Our starting design is a nanobody of 114 residues, set against a bacterial molybdenum cofactor oxidoreductase dimerisation domain-containing protein, of which this sequence may be just one domain. Every structure and outcome here comes from computation, with no binding ever measured.

The target: MHIATAWQVKSLITQPESSLEFSTGTPINVRGHAWAGENQIDKVMVSTDFGLQWQETRLIPPSNRYAWFHWEIELTLVNKGYYEIWARASDNTGAAQPFSQPWNPKGYLGNIIHRVPISIVT

The starting nanobody: QVQLVESGGGLVQAGGSLRLSCAASGSSFEYILEGWYRQAPGKQRELVAAIIDGRTIKYADSVKGRFTLSRDNAKNTVYLQMNSLKPEDTAVYYCNVVDSDPYWGQGTQVTVSS

Predicted structure:
């Protein structure tokens, strides 16, 4: 196990809230934050199919280089069911958020991908 | 790193059954997702069944009541029991495990003859 540094690439989903319900075909505005400490954010990707396919979000650089990036994407889901929105950031060194923390039995959330469950109901 | 070994595919008549197995080896037994996808020729790969966070099992609507996903923790193996098979179930079935990264098996062919 490698000791994690204090400056790890990270993102959070700030919208939508967990466990919201949407109708089929309704656009879902997904927004969040990202930062990479001393490095620069390269991209933030989202998935709604448990990591099979990823879509690149629009990055909104901060006006101050010490503030975090904002990002957004609009998604539309056409089938009813249970989904999770996964967000994964990468930085200019090629580092990306892990899907789980290796060798971390306490379950502390470090910089793993952020997952927000939603449902599509009609 | 996670290595996946799939087995159990083959040719079967409609109405028959098959059981797919996916044995995982590697550094972790606590996956955020493990299960099965399938891809028919010319179609997109679709979720068939998955265990999410070791608790919630999600099935595609087209297989509910016919397929059963289960796990043998001692063998670190996931099984997909496929009953009442139909020709539209014909596809390559892929095991998928998400640990620190997503991992995919090589795929196993399932062919259901009418």
């Amino acid at each position: 196990m490698h000791i994690a540094t204090a400056w790890q690439v990270k993102s959070l989903i700030t919208q939508p809230e967990s466990s919201l319900e949407f109708s089929t075909g309704t656009p879902i505005n997904v927004r969040g934050h990202a930062w990479a400490g001393e490095n620069q954010i390269d991209k933030v990707m989202v998935s709604t199919d448990f990591g099979l396919q990823w879509q690149e979000t629009r990055l909104i650089p901060p006006s101050n280089r010490y503030a975090w990036f904002h990002w957004e994407i609009e998604l539309t889901l056409v089938n009813k069911g249970y989904y999770e929105i996964w967000a994964r950031a990468s930085d200019n060194t090629g580092a990306a958020q892990p899907f789980s923390q290796p060798w971390n039995p306490k379950g502390y959330l470090g910089n793993i991908i952020h997952r927000v469950p939603i449902s599509i109901v009609t | 790193q996670v290595q996946l070994v799939e087995s159990g595919g083959g040719l079967v008549q409609a109405g028959g059954s098959l059981r797919l197995s996916c044995a995982a080896s590697g550094s972790s037994f606590e996956y955020i997702l493990e299960g099965w996808y399938r891809q028919a020729p010319g179609k997109q790969r679709e979720l068939v069944a998955a265990i999410i966070d070791g608790r919630t099992i999600k099935y595609a609507d087209s297989v509910k009541g016919r397929f059963t996903l289960s796990r043998d923790n001692a063998k670190n193996t996931v099984y997909l029991q496929m009953n009442s098979l139909k020709p539209e179930d014909t596809a390559v079935y892929y095991c998928n495990v998400v640990d620190s990264d997503p991992y995919w098996g090589q795929g196993t062919q399932v062919t259901v003859s009418s």

Numbering runs sequentially along each chain, not by an antibody scheme. The nanobody sits against a surface of loops and strands. In CDR1, its I32 rests on target F99 and its L33 on target F50. In CDR2, I52 touches target F50 and Y82, K58 lies against Y82 and hydrogen-bonds to its backbone, and D53 forms a salt bridge with target R115, close to the like charge of target E84.

In CDR3, the nanobody's V98 meets target W86 and F99, its P102 leans on F99, and the backbone of its D99 and S100 hydrogen-bonds to target S100 and F99. Framework residues Y37, R45 and W104 gather around target L52, with Y37 also bonding to the backbone of target D49.

Each round makes swaps in the nanobody and compares the result with the best design so far, the incumbent.

Round 1 tries I52K, which comes out far behind in the prediction. The isoleucine lies against target F50 and Y82, whereas the lysine variant cannot be placed with confidence. A charge is probably costly to bury between those rings, so the starting design stays.

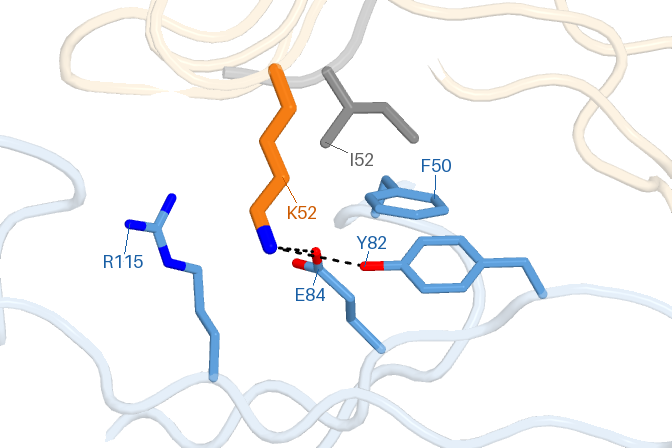
I52K near target F50, Y82, E84 and R115, with the old side chain gray, the new one orange and the target's residues blue. Each close-up shows one of several predicted models, with close polar atoms joined by dashes; only those that persist from model to model count as bonds in the text.

In round 2, P102E scores far below the incumbent. The nanobody's proline offers target F99 a compact, nonpolar ring, and with glutamate no reliable pose emerges. Adding charge and freeing the CDR3 backbone could both contribute.

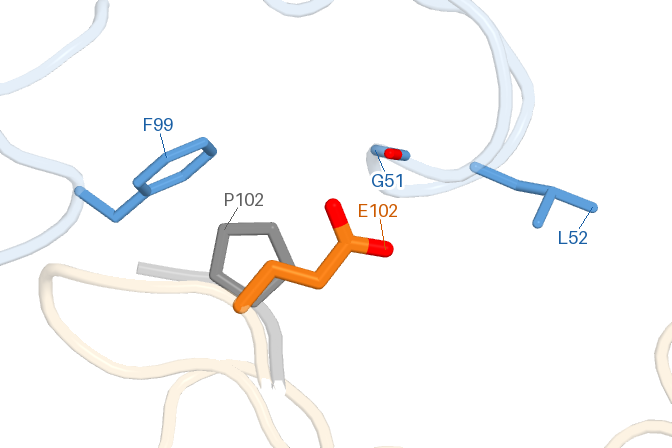
P102E, laid onto the earlier design's pose, near target G51, L52 and F99.

Round 3 brings V98T, and it comes out behind. Valine touches target W86 and F99, while the threonine variant has no dependable pose. The two side chains have nearly the same shape, so the likely trouble is a hydroxyl replacing a methyl in an aromatic setting.

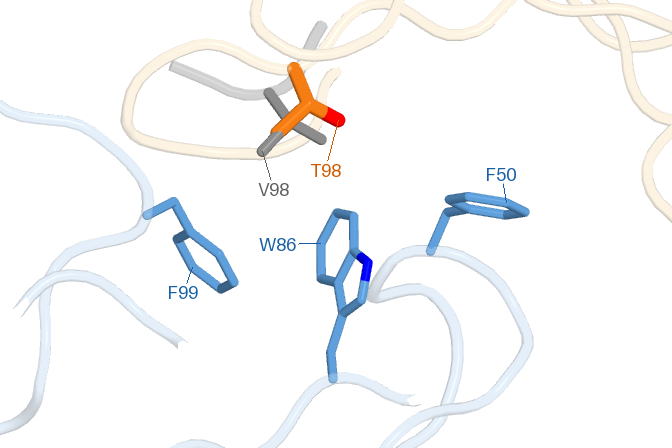
V98T beside target F50, W86 and F99.

K58I, in round 4, scores above the starting design. Isoleucine gives up the lysine's hydrogen bond to the backbone of target Y82, but stays against that residue and also reaches target F50. Nonpolar contact across both rings appears to be worth more than the bond, and K58I enters the incumbent.

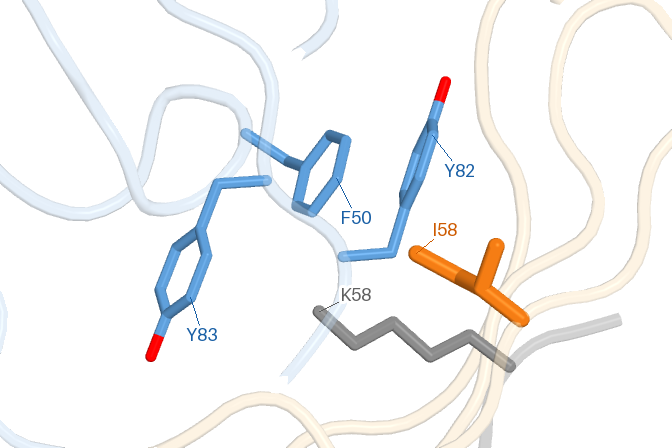
K58I beside target F50, Y82 and Y83.

Round 5 tests D53W, which falls far behind in the prediction. Tryptophan cannot make the aspartate's salt bridge to target R115, and the model finds no convincing arrangement. The lost charge, the added bulk or both could be responsible.

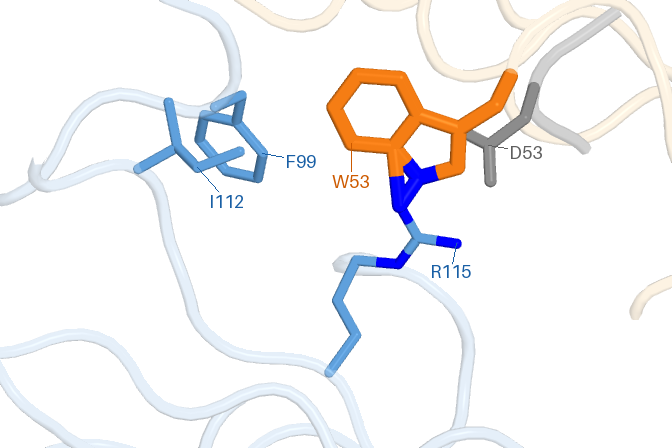
D53W near target F99, I112 and R115.

Round 6 pairs D53Y with V98Y, and the pair scores far below the incumbent. The salt bridge to target R115 is again removed, and a large ring replaces the valine that rests on target F99. With no trustworthy pose and two swaps at once, we cannot divide the blame.

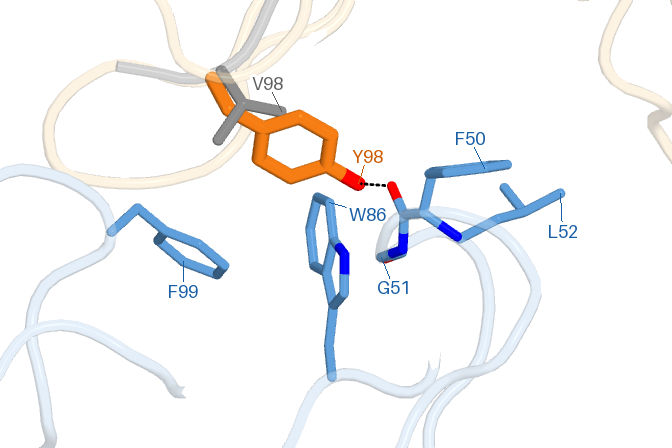
V98Y near target F50, G51, L52, W86 and F99.

In round 7, S100F comes out about level. Phenylalanine keeps the serine's backbone hydrogen bonds to target F99 and S100, and adds contact with target P98 and P102. There is evidently room for a ring, but the extra contact brings no clear predicted gain, and the serine stays.

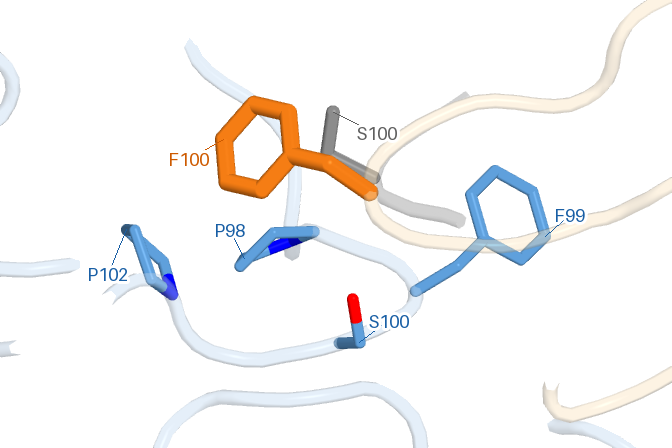
S100F beside target P98, F99, S100 and P102.

L33N and I58P arrive together in round 8 and score below the incumbent. In that design, L33 touches target F50 and W86, and I58 touches F50 and Y82. Asparagine retains only W86 and proline only Y82. Elsewhere, the nanobody's R55 gains a hydrogen bond to target Y82 and a salt bridge to target E84, and its I57 settles against Y82. These gains apparently fail to make up for uncovering F50, though neither swap is isolated.

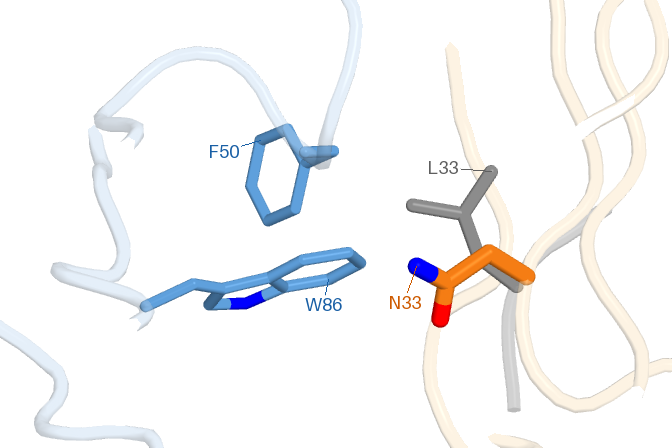
L33N beside target F50 and W86.

Round 9 tries V98I, which comes out ahead in the prediction. The incumbent's valine makes steady contact only with target F99, while isoleucine reaches W86 too. One more carbon seems to fill the space better, and together with the threonine result this suggests a preference for hydrocarbon here. V98I joins K58I in the incumbent.

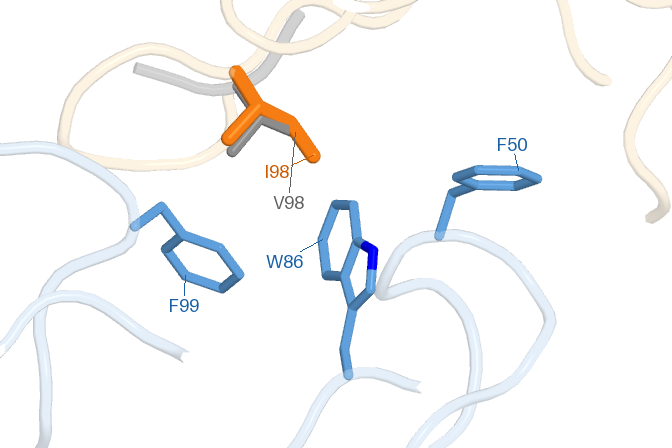
V98I beside target F50, W86 and F99.

With I52L, round 10 scores about the same as the incumbent. Isoleucine at this stage touches target F50, and leucine touches both F50 and Y82. Either branched, nonpolar side chain seems acceptable where lysine is not, and the swap is not carried forward.

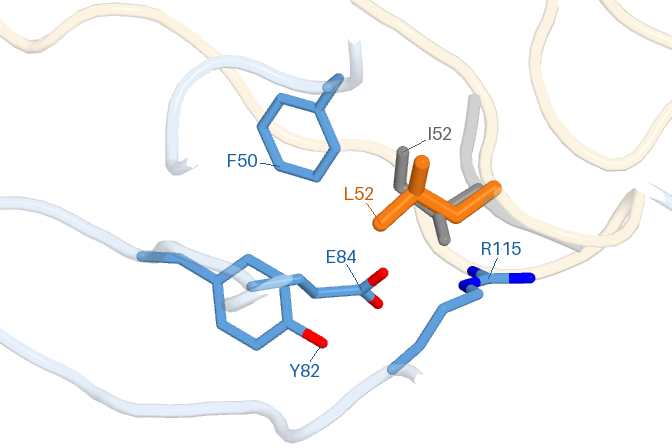
I52L near target F50, Y82, E84 and R115.

Round 11 combines I58L and S100T, and the prediction is essentially unchanged. Leucine covers target F50 and Y82 as isoleucine does. Threonine preserves the backbone bonds to target F99 and S100 and adds contact with target P102. These conservative swaps appear to be tolerated as a pair, and the incumbent holds.

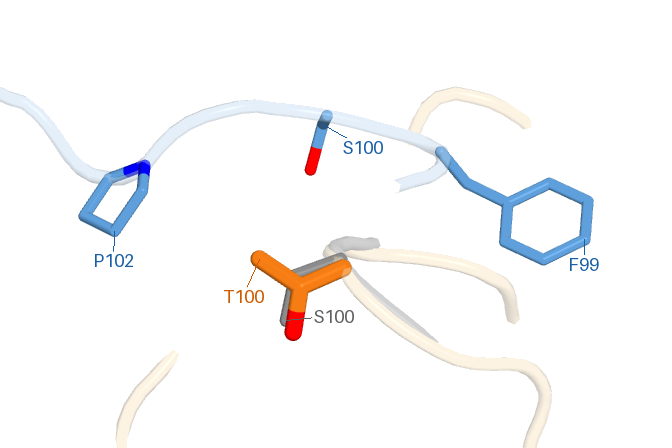
S100T beside target F99, S100 and P102.

In round 12, T56K and S100Y together come out ahead. The nanobody's T56 has no consistent contact with the target, whereas lysine lies against target Y82, plausibly using the hydrocarbon part of its chain. Tyrosine keeps the backbone bonds to target F99 and S100 and rests on target P98 and P102, a familiar pairing of aromatic ring and proline. Phenylalanine made those same contacts without a gain, so the lysine or the tyrosine's hydroxyl may matter, but this round cannot separate them. Both swaps are kept.

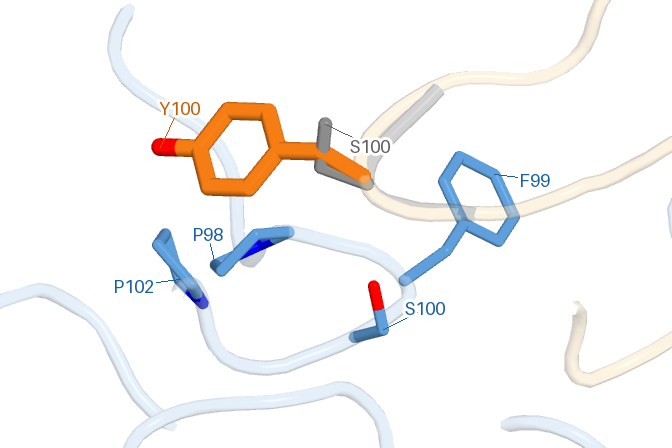
S100Y beside target P98, F99, S100 and P102.

Round 13 makes I58R, and it lands far below the incumbent. Isoleucine spans target F50 and Y82, while arginine leaves the pose uncertain. This fits a preference for nonpolar side chains here. Charge alone is an incomplete explanation, since the original lysine does support a pose, so arginine's broader head may also fit poorly.

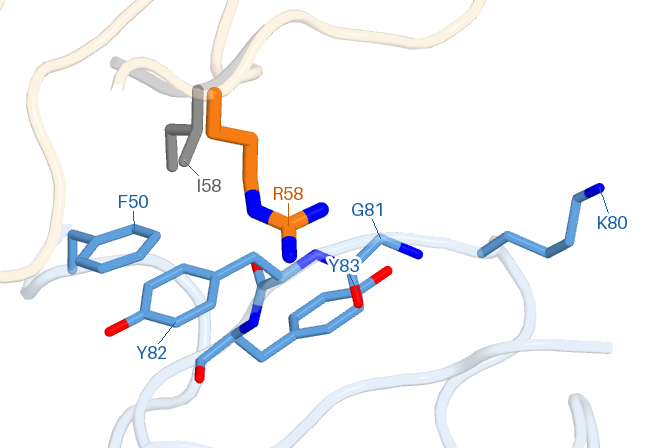
I58R, laid onto the earlier design's pose, near target F50, K80, G81, Y82 and Y83.

D53Y with Y100W, in round 14, comes out far behind in the prediction. The swaps remove the salt bridge to target R115 and enlarge the ring that rests on target P98 and P102, and no reliable complex results. Since the earlier variants lacking D53 also fare badly, we learn little about tryptophan at the nanobody's position 100.

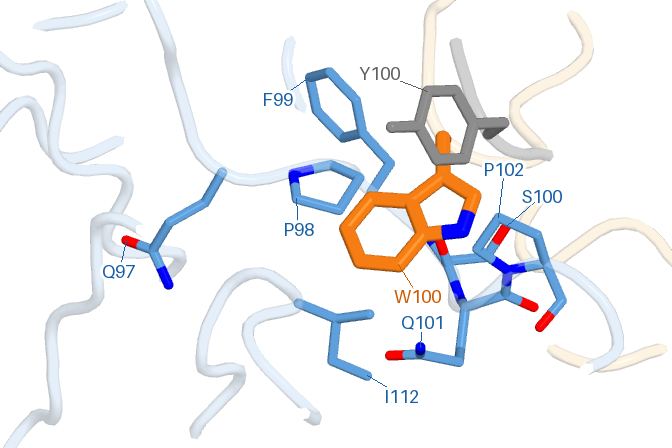
Y100W, laid onto the earlier design's pose, near the target stretch from Q97 to P102 and target I112.

Round 15 joins L33W to D53Y and scores far below the incumbent. This time the nanobody adopts a different pose. Its position 33 leaves target F50 for I60, P61 and F69, and its position 53 leaves target R115 for Q40 and F69. The new rings find partners on another surface, which may mean the original fit no longer works, though we cannot assign that to either swap.

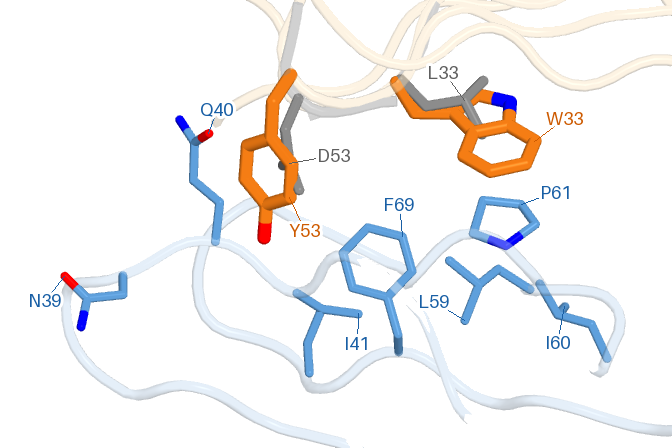
D53Y and L33W near target Q40, I60, P61 and F69, with the old binder laid onto the new pose.

In round 16, D99R finishes roughly even with the incumbent. Arginine keeps a hydrogen bond from its backbone to target S100 but loses the aspartate's backbone-to-backbone bond with that residue, which the nanobody's Y100 now also rests against. Reversing the charge matters little, probably because this position works through its main chain. The aspartate stays.

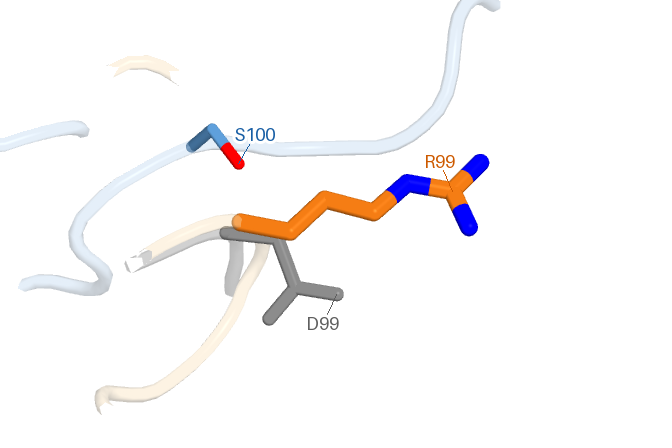
D99R beside target S100.

Round 17 tests I32W, which comes out far behind. Tryptophan touches the same target residues as the incumbent's isoleucine, W86, F99 and R115, but the nanobody's D99 loses its backbone-to-backbone bond with target S100. The larger ring may disturb the neighboring CDR3. Still, round 16 loses that bond at no evident cost, so the contacts do not explain a drop this large.

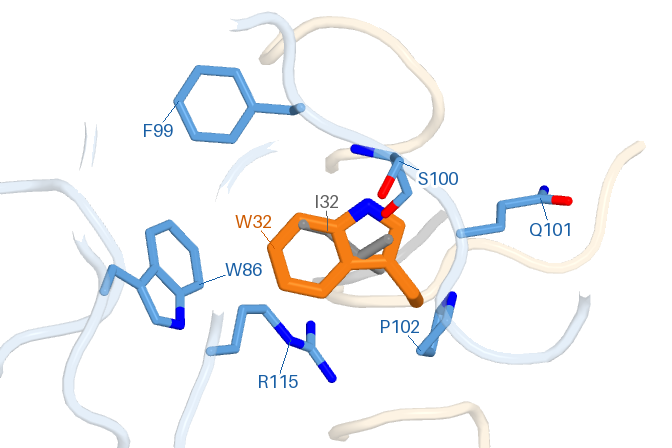
I32W near target W86, F99, S100, Q101, P102 and R115.

P102W, in round 18, scores below the incumbent. The nanobody's proline touches just target F99, and tryptophan extends to target F50, G51 and L52 as well. Meanwhile the nanobody's I32 loses contact with target W86, and its Y37 loses the hydrogen bond to the backbone of target D49. The big ring seems to gain its contacts at its neighbors' expense. As with glutamate, losing proline's compact, rigid shape may also count.

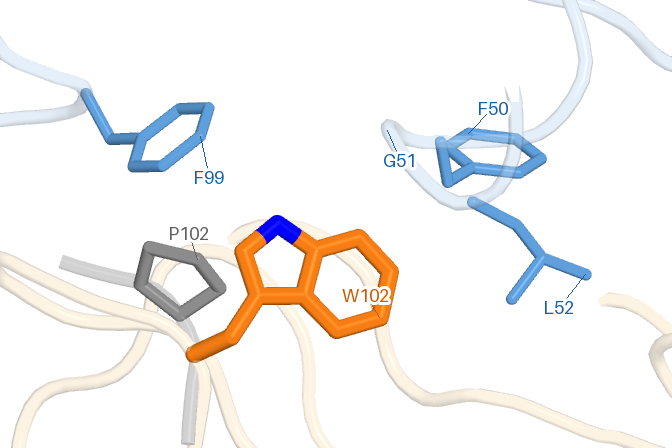
P102W beside target F50, G51, L52 and F99.

Round 19 pairs L33F with I52L, and they come out ahead in the prediction. Phenylalanine stays on target F50, now offering ring against ring, while leucine at the nanobody's position 52 adds target Y82 to the isoleucine's contact with F50. I52L alone was neutral on an earlier incumbent, which points toward L33F or the combination, but phenylalanine is never tested alone. Both swaps are kept.

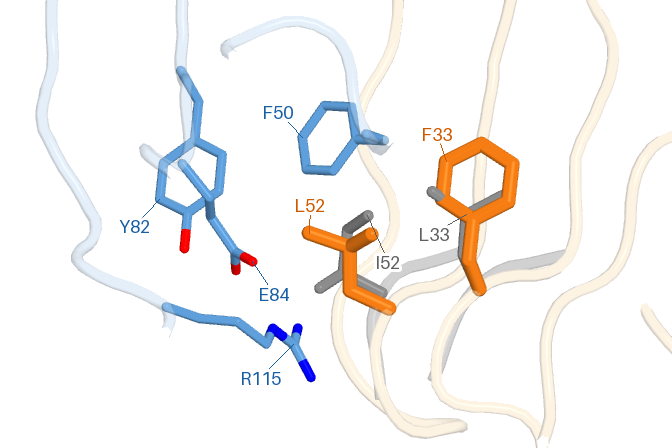
I52L and L33F near target F50, Y82, E84 and R115.

That incumbent is the best design overall. It carries L33F, I52L, T56K, K58I, V98I and S100Y, scores far above the starting design, and has a confidently predicted interface.

Its sequence: QVQLVESGGGLVQAGGSLRLSCAASGSSFEYIFEGWYRQAPGKQRELVAAILDGRKIIYADSVKGRFTLSRDNAKNTVYLQMNSLKPEDTAVYYCNVIDYDPYWGQGTQVTVSS

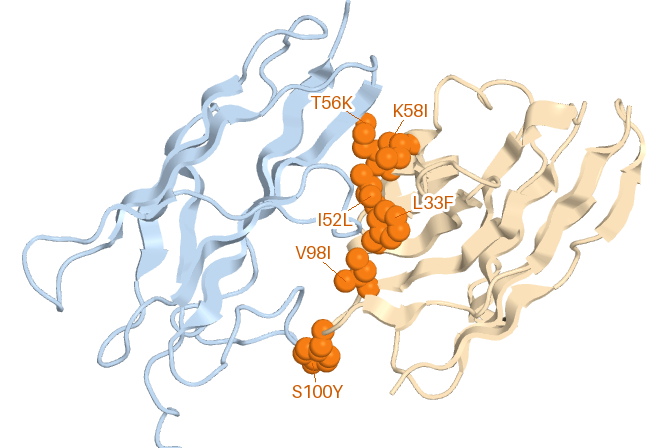
The whole final complex, with the target pale blue, the binder pale orange and the side chains that differ from the start as orange spheres.

So what does this target want from a binder? The predictions favor close nonpolar cover of two aromatic patches. Target F50 and Y82 are met by the nanobody's F33, L52 and I58, with L47 on F50 and K56 on Y82. Positions 52 and 58 favor isoleucine or leucine, while support for F33 and K56 comes only from paired swaps. Target W86 and F99 suit isoleucine at the nanobody's positions 32 and 98, with its compact P102 also resting on F99.

Around those patches, the predictions favor keeping the nanobody's D53 opposite target R115, despite nearby E84, although only bulky aromatic replacements are tested. Its positions 99 and 100 supply backbone hydrogen bonds and allow more freedom in the side chain, with Y100 finally resting on target S100, Q101 and P102. Framework Y37, R45 and W104, never varied, continue to surround target L52.

What the predictions discourage in the nanobody is lysine at 52, arginine at 58, threonine at 98, glutamate at 102, and tryptophan at 32, 53 or 102. They favor modest, well-fitted nonpolar side chains that leave the salt bridge and the neighboring contacts in place.